The starting design was a nanobody modelled against a DUF3806 domain-containing protein from the Telluria group, with all three CDR loops and part of its framework against the target. Everything said here about structures and binding comes from calculation, with nothing measured.

Target sequence: MHSPILMFQSTQFDIVQDEDKLTNPGIFGRSLADWVAKELPAHGYQALGEVIPEDFAWCVPVAAADCELYVACANAEEGWQIYVFADCGLMARLIGRDPRAETVAGLYSAVRAILESAPGIQDLHTE

Starting nanobody: EVQLLESGGGLVQPGGSLRLSCAASGRTSGIFAMAWFRQAPGKERELVSEISFRGRTNYADSVKGRFTISRDNSKNTLYLQMNSLKPEDTAVYYCNALIINPGRFVDYWGQGTLVTVSS

Co-folded model of the target and the binder:
């Protein structure tokens, strides 16, 4: 289960040396993920620890009652992308009302608000 | 592009077992989840089982306890162990990969492998 993908431009997130050895070559986003983790408490969410490298992104693990929530942060072709996903007992492609889908939507709204209010974020959109 | 190739389908008697394989090749980075779907004649394609990039598994109620999904990341291969097969399991089985590209999620599909459960 995943949110829409937020796309934006910013020059404030530096590449950390060798970070893409932990993800895949050319997949960056550690500085962005660290920044999101720092901003989340102002919106009622709490990061559960260090950001986690995955093959496709740097992920912020987020406290939730019923499942594992993550904010995925990565470079796009131009600029950056962020999306929220849950890794829990529901199939990602099932359509229907699910209380955990509302939890994904809540975290997505918080991340969108962080990006909308932050200086230096340009061209924020979804595809 | 990712190519997905299923194998292991065939004719089996009720109560029998089959193991399906799906080999992924080409650009295999960014796989967010892999899944097995099936489509019986005259029916819509349905999700059978899914495995996330973190290895979490999900099953349709109709196959839970009889089917097991697994993945070998070193070989980029997805498996479906099907036990206690029933005539209702007769379908074309499709491998699916959900891949995160910049700006979108994209589904990739194999060509399918036929499973027939009949006396």
């Amino acid at each position: 289960m995943h949110s829409p993908i937020l796309m934006f431009q910013s020059t404030q997130f530096d590449i950390v040396q060798d970070e893409d050895k932990l993800t895949n070559p050319g997949i960056f986003g550690r500085s962005l993920a660290d920044w999101v983790a720092k901003e989340l408490p102002a919106h009622g969410y709490q990061a559960l620890g260090e950001v986690i490298p995955e093959d496709f992104a740097w992920c912020v693990p987020v406290a939730a009652a019923d499942c594992e929530l993550y904010v995925a942060c990565a470079n796009a072709e131009e600029g950056w992308q962020i999306y929220v996903f849950a890794d829990c007992g529901l199939m990602a492609r099932l359509i229907g009302r699910d209380p955990r889908a509302e939890t994904v939507a809540g975290l997505y709204s918080a991340v969108r608000a962080i990006l909308e209010s932050a200086p230096g974020i340009q061209d924020l959109h979804t595809e | 592009e990712v190519q997905l190739l299923e194998s292991g389908g065939g004719l089996v008697q009720p109560g029998g077992s089959l193991r399906l394989s799906c080999a992924a090749s080409g650009r295999t980075s960014g796989i967010f989840a892999m899944a097995w779907f099936r489509q019986a004649p005259g029916k819509e394609r349905e999700l059978v089982s899914e495995i996330s990039f973190r290895g979490r598994t999900n099953y349709a109620d109709s196959v839970k306890g009889r089917f097991t999904i697994s993945r070998d990341n070193s070989k980029n291969t997805l498996y479906l162990q099907m036990n206690s097969l029933k005539p209702e399991d007769t379908a074309v089985y499709y491998c699916n990969a959900l891949i995160i590209n910049p700006g979108r999620f994209v589904d990739y599909w194999g060509q399918g492998t036929l499973v027939t459960v009949s006396s």

Both chains are numbered sequentially, without an antibody numbering scheme. Binder F32, F53, I100 and F105 covered an aromatic patch formed by target F56, Y83 and F85. In CDR2, R54 and R56 faced the acidic target residues E54, E68 and D87. The tip of CDR3 lay by target A76, E77 and Q81, while binder D107 paired with target R93. Each step was built on the best design so far, the incumbent.

Step 1 combined N58Y in CDR2 with N101G in CDR3. N58 had rested against target G89, and N101 had only grazed target I5 and Q81. With both mutations introduced, predicted binding improved, and the variant became the incumbent. Y58 reached target M91, a good partner for an aromatic ring, and the G101 backbone hydrogen-bonded to target Q81. Either could have supplied the gain.

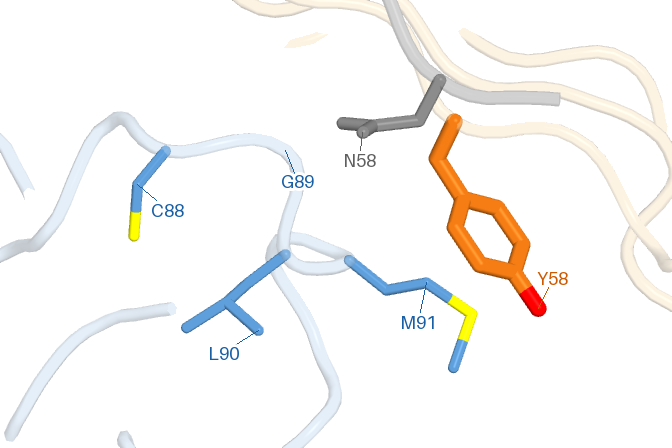
N58Y beside target G89, L90 and M91, with the old side chain gray, the new one orange and target residues blue. These views use one predicted model apiece and draw its polar contacts as dashes; some don't hold up in repeat predictions, and the text doesn't count them.

Step 2 was P102S, at a proline lying against target A76 and E77. The modelled association was stronger than in the incumbent, so the serine was kept. It held both contacts and added a hydrogen bond to the E77 backbone, which proline cannot donate. That probably outweighed binder R54 slipping away from target Y70.

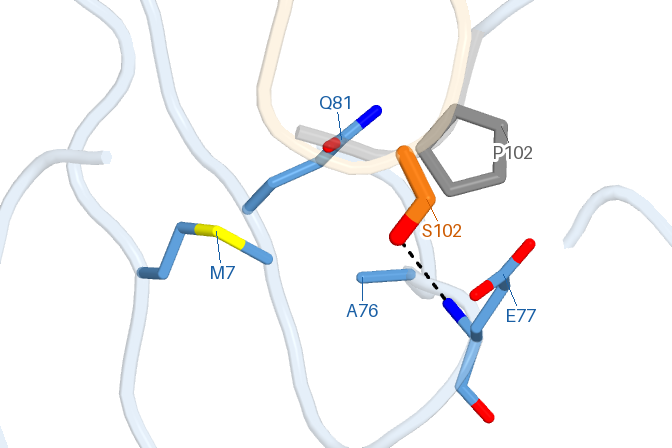
P102S with target M7, A76, E77 and Q81.

Step 3 made S29G, E50S, S52G and G103R together. S29 had only brushed target N24, but E50 had engaged target M91, A92 and R93, S52 had hydrogen-bonded to target D87, and the G103 backbone to target Q81. Predicted recognition of the target was far poorer than the incumbent's. The variant could not be placed reliably, so no new contacts could be read. Losing several polar anchors at once may have been too much, though no single mutation can be blamed.

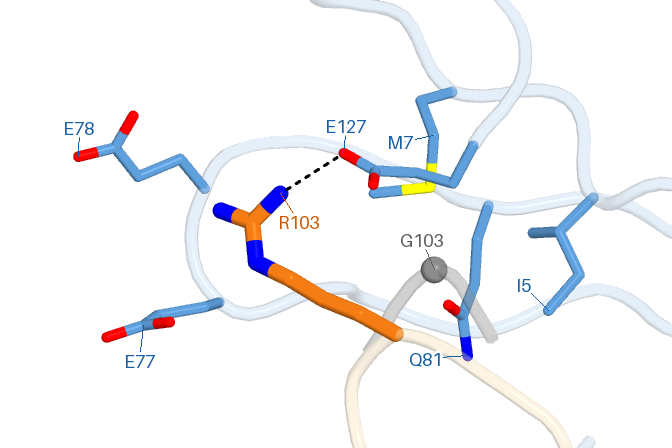
G103R with target I5, M7, E77, Q81 and their neighbors.

Step 4 was D107R, replacing the CDR3 aspartate that formed a salt bridge with target R93. It came out far behind the incumbent in the prediction. R107 found no lasting partner, and binder L47 and E50 lost their hold on target M91. The likely cause was that an attractive charge pair had become two positive charges facing each other.

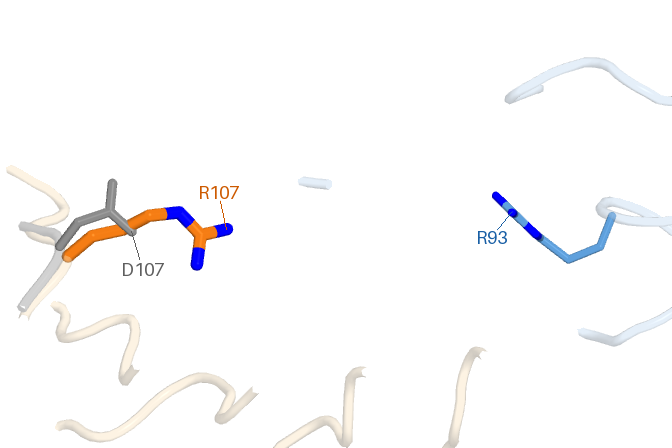
D107R and target R93.

Step 5 paired E50L with F105Y. E50 had touched target M91, hydrogen-bonded to the A92 backbone and paired with R93, while F105 had sat against target H2, I5 and Y83. The pair greatly weakened computed binding. L50 made no consistent contact, and Y105 gained a hydrogen bond to the target S3 backbone but left Y83. Leucine cannot replace a carboxylate's polar bonds, and the added hydroxyl may have drawn the ring away, so both were suspects.

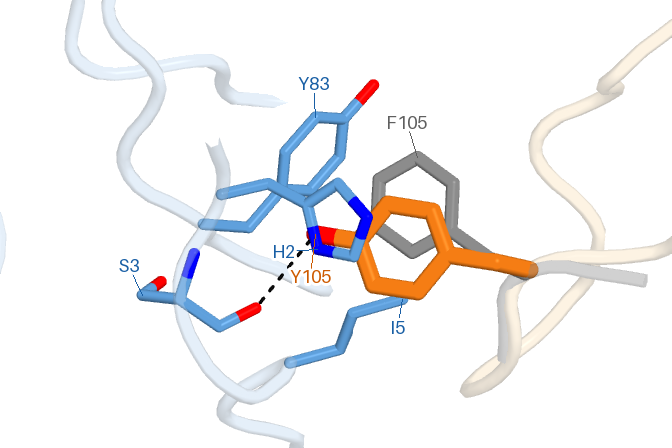
F105Y with target H2, S3, I5 and Y83.

Step 6 was S102G, at the serine that touched target A76 and E77 and bonded to the latter's backbone. With glycine there, the binder was predicted to underperform the incumbent by a wide margin, and no trustworthy binding arrangement emerged. Removing the side chain presumably cost those contacts. It also made three consecutive glycines at 101 to 103, which may have left the loop too floppy.

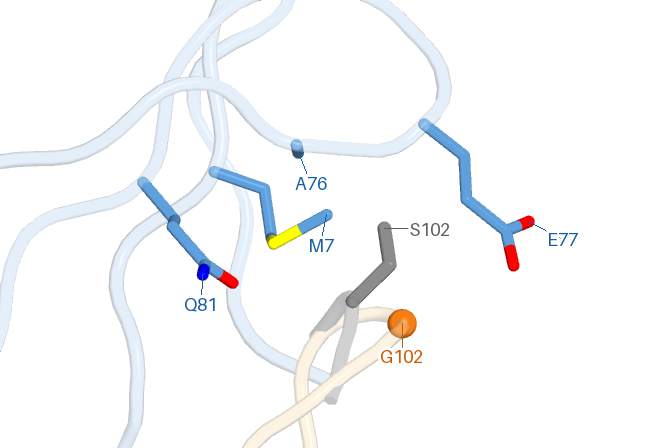
S102G with target M7, A76, E77 and Q81.

Step 7 brought in T57N, L98M, G101H and S102E. T57 had been at the fringe of target G89, L98 against target R93, G101 bonded to target Q81, and S102 to target E77. Once these were introduced, expected binding fell sharply, and the model could not settle on a placement. Histidine may have crowded the turn, and glutamate may have been repelled by E77, but neither idea was checked separately.

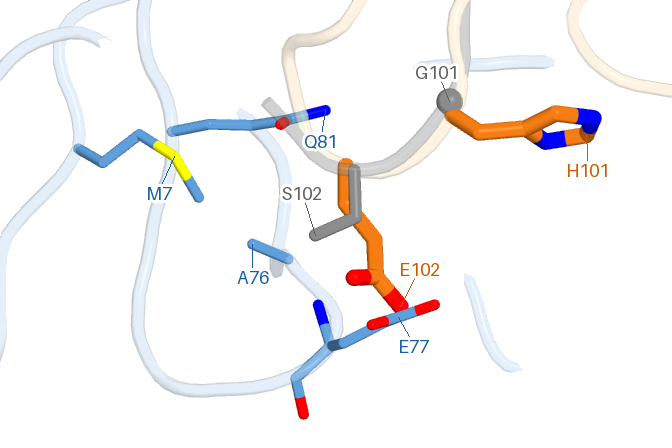
S102E and G101H, laid onto the earlier design's pose, with target M7, A76, E77 and Q81.

Step 8 was F32I in CDR1, where the ring had spanned target F56, F85 and A92. The modelled interaction was weaker than the incumbent's. I32 kept only F56, and binder E50 moved from target A92 and R93 toward G89 and L90. A shorter side chain that branches next to the backbone probably fitted this space less well.

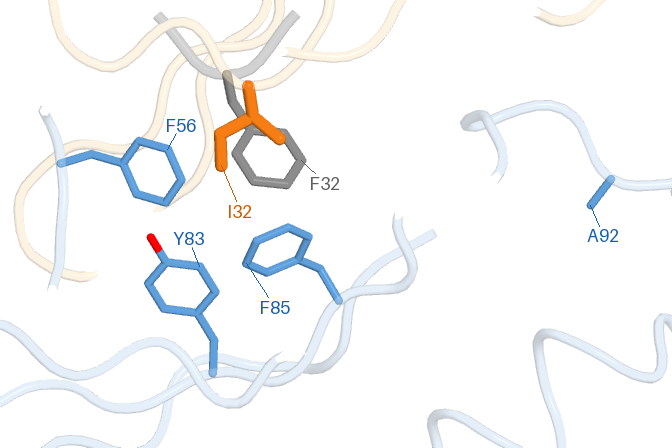
F32I with target F56, Y83, F85 and A92.

Step 9 was F105L, changing the ring that lay against target H2, I5 and Y83. Computed recognition was much poorer than in the incumbent. L105 retained only H2, the binder shifted on the target, and binder E50 let go of target A92 and R93. Hydrophobicity alone was apparently not enough here, and the broad, flat ring seemed to help position the whole nanobody.

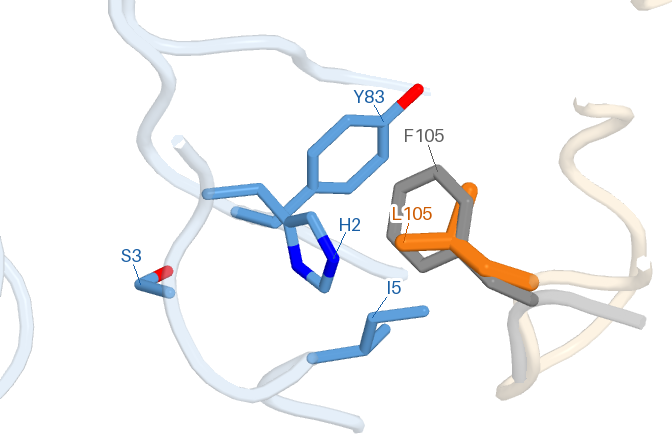
F105L with target H2, S3, I5 and Y83.

Step 10 combined S52R and F53T. S52 had hydrogen-bonded to target D87, and F53 had covered target E54, F56 and F85. The variant was predicted to be about level with the incumbent, which stayed in place. R52 bonded to the target A86 backbone, while T53 bonded to target E54 and still touched F56. New polar contacts may have offset the lost ring.

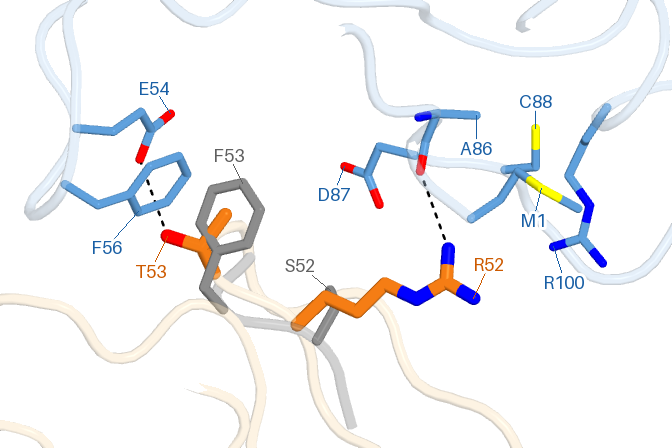
S52R and F53T among target E54, F56, A86 and D87.

Step 11 paired E50D with F53L. E50 had reached target M91, A92 and R93, and F53 target E54, F56 and F85. Together the mutations weakened predicted binding. L53 kept all the ring's partners, whereas D50 traded the glutamate's partners for target L90. That pointed toward the shorter acid lacking reach, although this step could not separate the two.

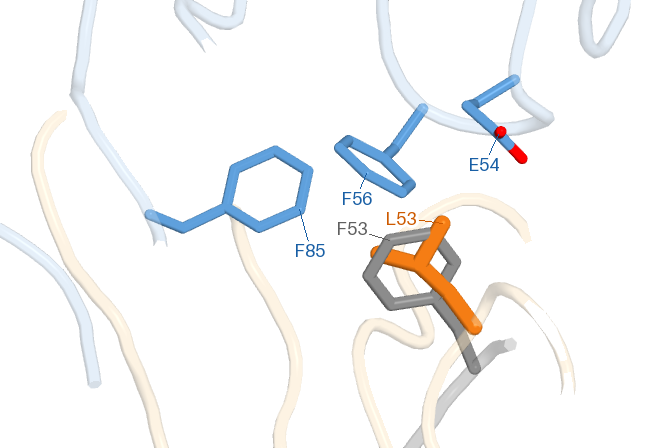
F53L with target E54, F56 and F85.

Step 12 made F32L, R54K, R56N and I100V. F32 had touched target F56, F85 and A92, and I100 target I5, F56 and Y83. R54 had formed salt bridges with target E54, E68 and D87, and R56 with E68. Carrying all four, the binder was expected to outbind the incumbent, and it took over that role.

K54 paired with target E68 and hydrogen-bonded to Y70, while N56 hydrogen-bonded to target E68 and D87. L32 kept target F56, V100 kept F56 and Y83, and binder F37 picked up target L94. Perhaps a lysine and a compact amide fitted the acidic patch better than two bulky arginines, but the credit belongs to the set.

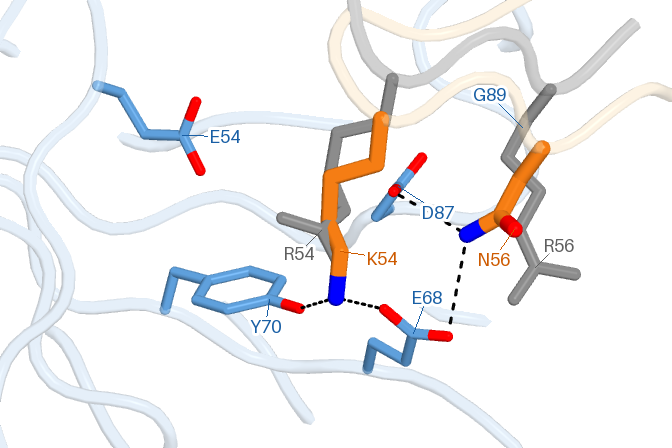
R54K and R56N with target E54, E68, Y70 and D87.

Step 13 was N56L, at the asparagine bonded to target E68 and D87. With leucine introduced, modelled binding weakened. L56 still touched D87 but made neither hydrogen bond, and binder F37 and E50 lost contacts too. The two side chains are similar in size, so the likely problem was a nonpolar group beside carboxylates that needed hydrogen-bond donors.

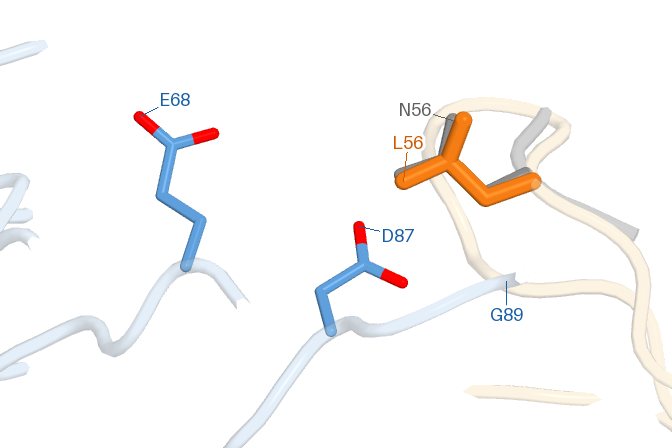
N56L with target E68, D87 and G89.

Step 14 tried F53L alone, where the ring now touched target E54, F56, F85 and D87. The computed association was about as strong as the incumbent's, and F53 was retained. L53 kept E54, F56 and F85 and bonded to D87 through its backbone, with small gains and losses elsewhere. An aromatic ring seemed optional here, which added to the suspicion that E50D had been the costly part of step 11.

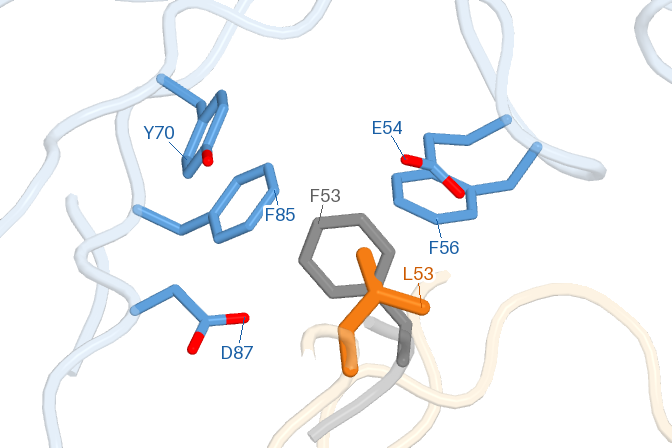
F53L with target E54, F56, Y70, F85 and D87.

Step 15 combined F53N, N56H, S102M and G103T. F53 had covered target E54, F56, F85 and D87, and N56 had bonded to target E68 and D87. S102 and G103 had held target E77 and Q81, respectively. Predicted recognition was far below the incumbent's, with no dependable model of the complex. Disturbing CDR2 and the CDR3 turn together may have removed too much support, but the contribution of each is unknown.

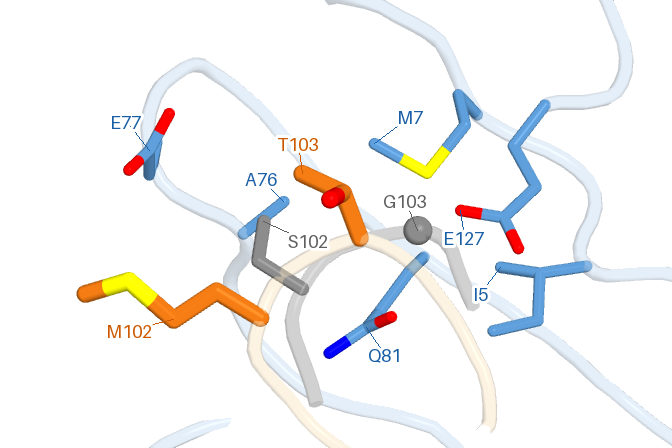
S102M and G103T with target M7, A76, E77, Q81 and nearby residues.

Step 16 paired K54R with S102R. K54 had engaged target E68 and Y70, and S102 target A76 and E77. In the prediction the variant came out behind the incumbent. R54 reproduced the lysine's contacts, while R102 stayed against A76 and E77 without the hydrogen bond to the backbone. That lost bond was a plausible cause, although binder F37 and L47 also lost contacts and neither mutation was isolated.

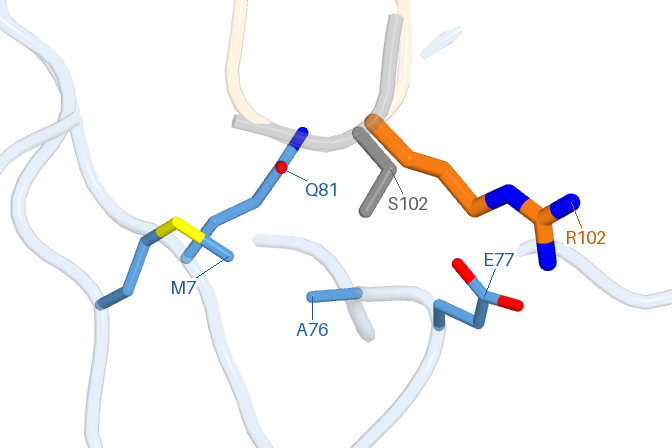
S102R with target M7, A76, E77 and Q81.

Step 17 was V100A, at the valine resting on target F56 and Y83. This weakened predicted binding. A100 reached only Y83, so a lone methyl group was probably too small to fill the space against the aromatic patch.

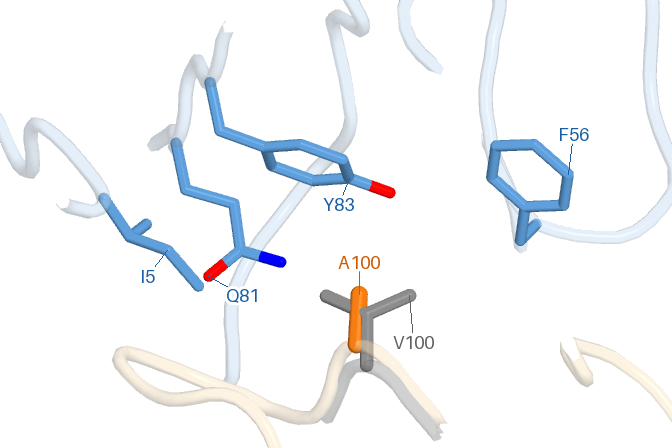
V100A with target I5, F56, Q81 and Y83.

The best design overall was the step 12 variant, carrying F32L, R54K, R56N, N58Y, I100V, N101G and P102S. It was predicted to bind far better than the start, although confidence in its modelled interface was only moderate.

Final nanobody: EVQLLESGGGLVQPGGSLRLSCAASGRTSGILAMAWFRQAPGKERELVSEISFKGNTYYADSVKGRFTISRDNSKNTLYLQMNSLKPEDTAVYYCNALIVGSGRFVDYWGQGTLVTVSS

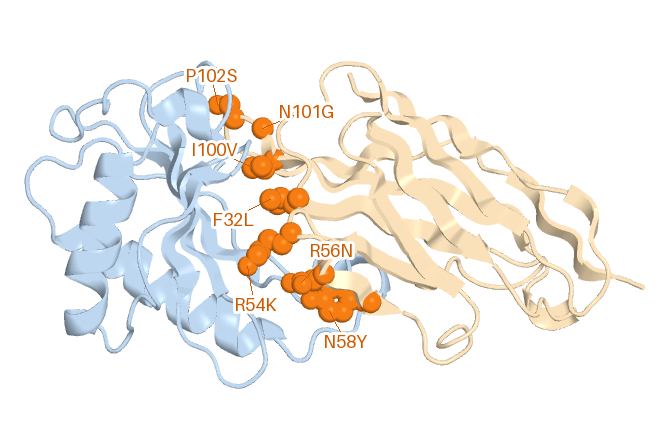
The final complex, with the target pale blue, the binder pale orange and the side chains that differ from the start as orange spheres.

Against the target's aromatic patch, the predictions favored phenylalanine at binder position 105 and a side chain of valine or isoleucine size at 100. Leucine or phenylalanine served at 53. Position 32 worked with phenylalanine, or with leucine alongside the other step 12 mutations, while isoleucine cost predicted affinity. Against target E68, Y70 and D87, they favored a positive residue at binder 54 and a hydrogen-bond donor at 56, with lysine and asparagine in the best design.

At the CDR3 tip, the preference was for serine at 102, bonded to the target E77 backbone and flanked by glycines whose backbones held target Q81. Around target L90 to L94, the predictions favored keeping binder E50 for backbone hydrogen bonds and D107 for the salt bridge to target R93, with hydrophobic support from binder F37 and L47. The things to avoid were a positive charge at 107, a smaller side chain at 105, alanine at 100, a nonpolar residue at 56, and either glycine or bulky side chains at 102, though the bulky ones were only seen in combination with other mutations.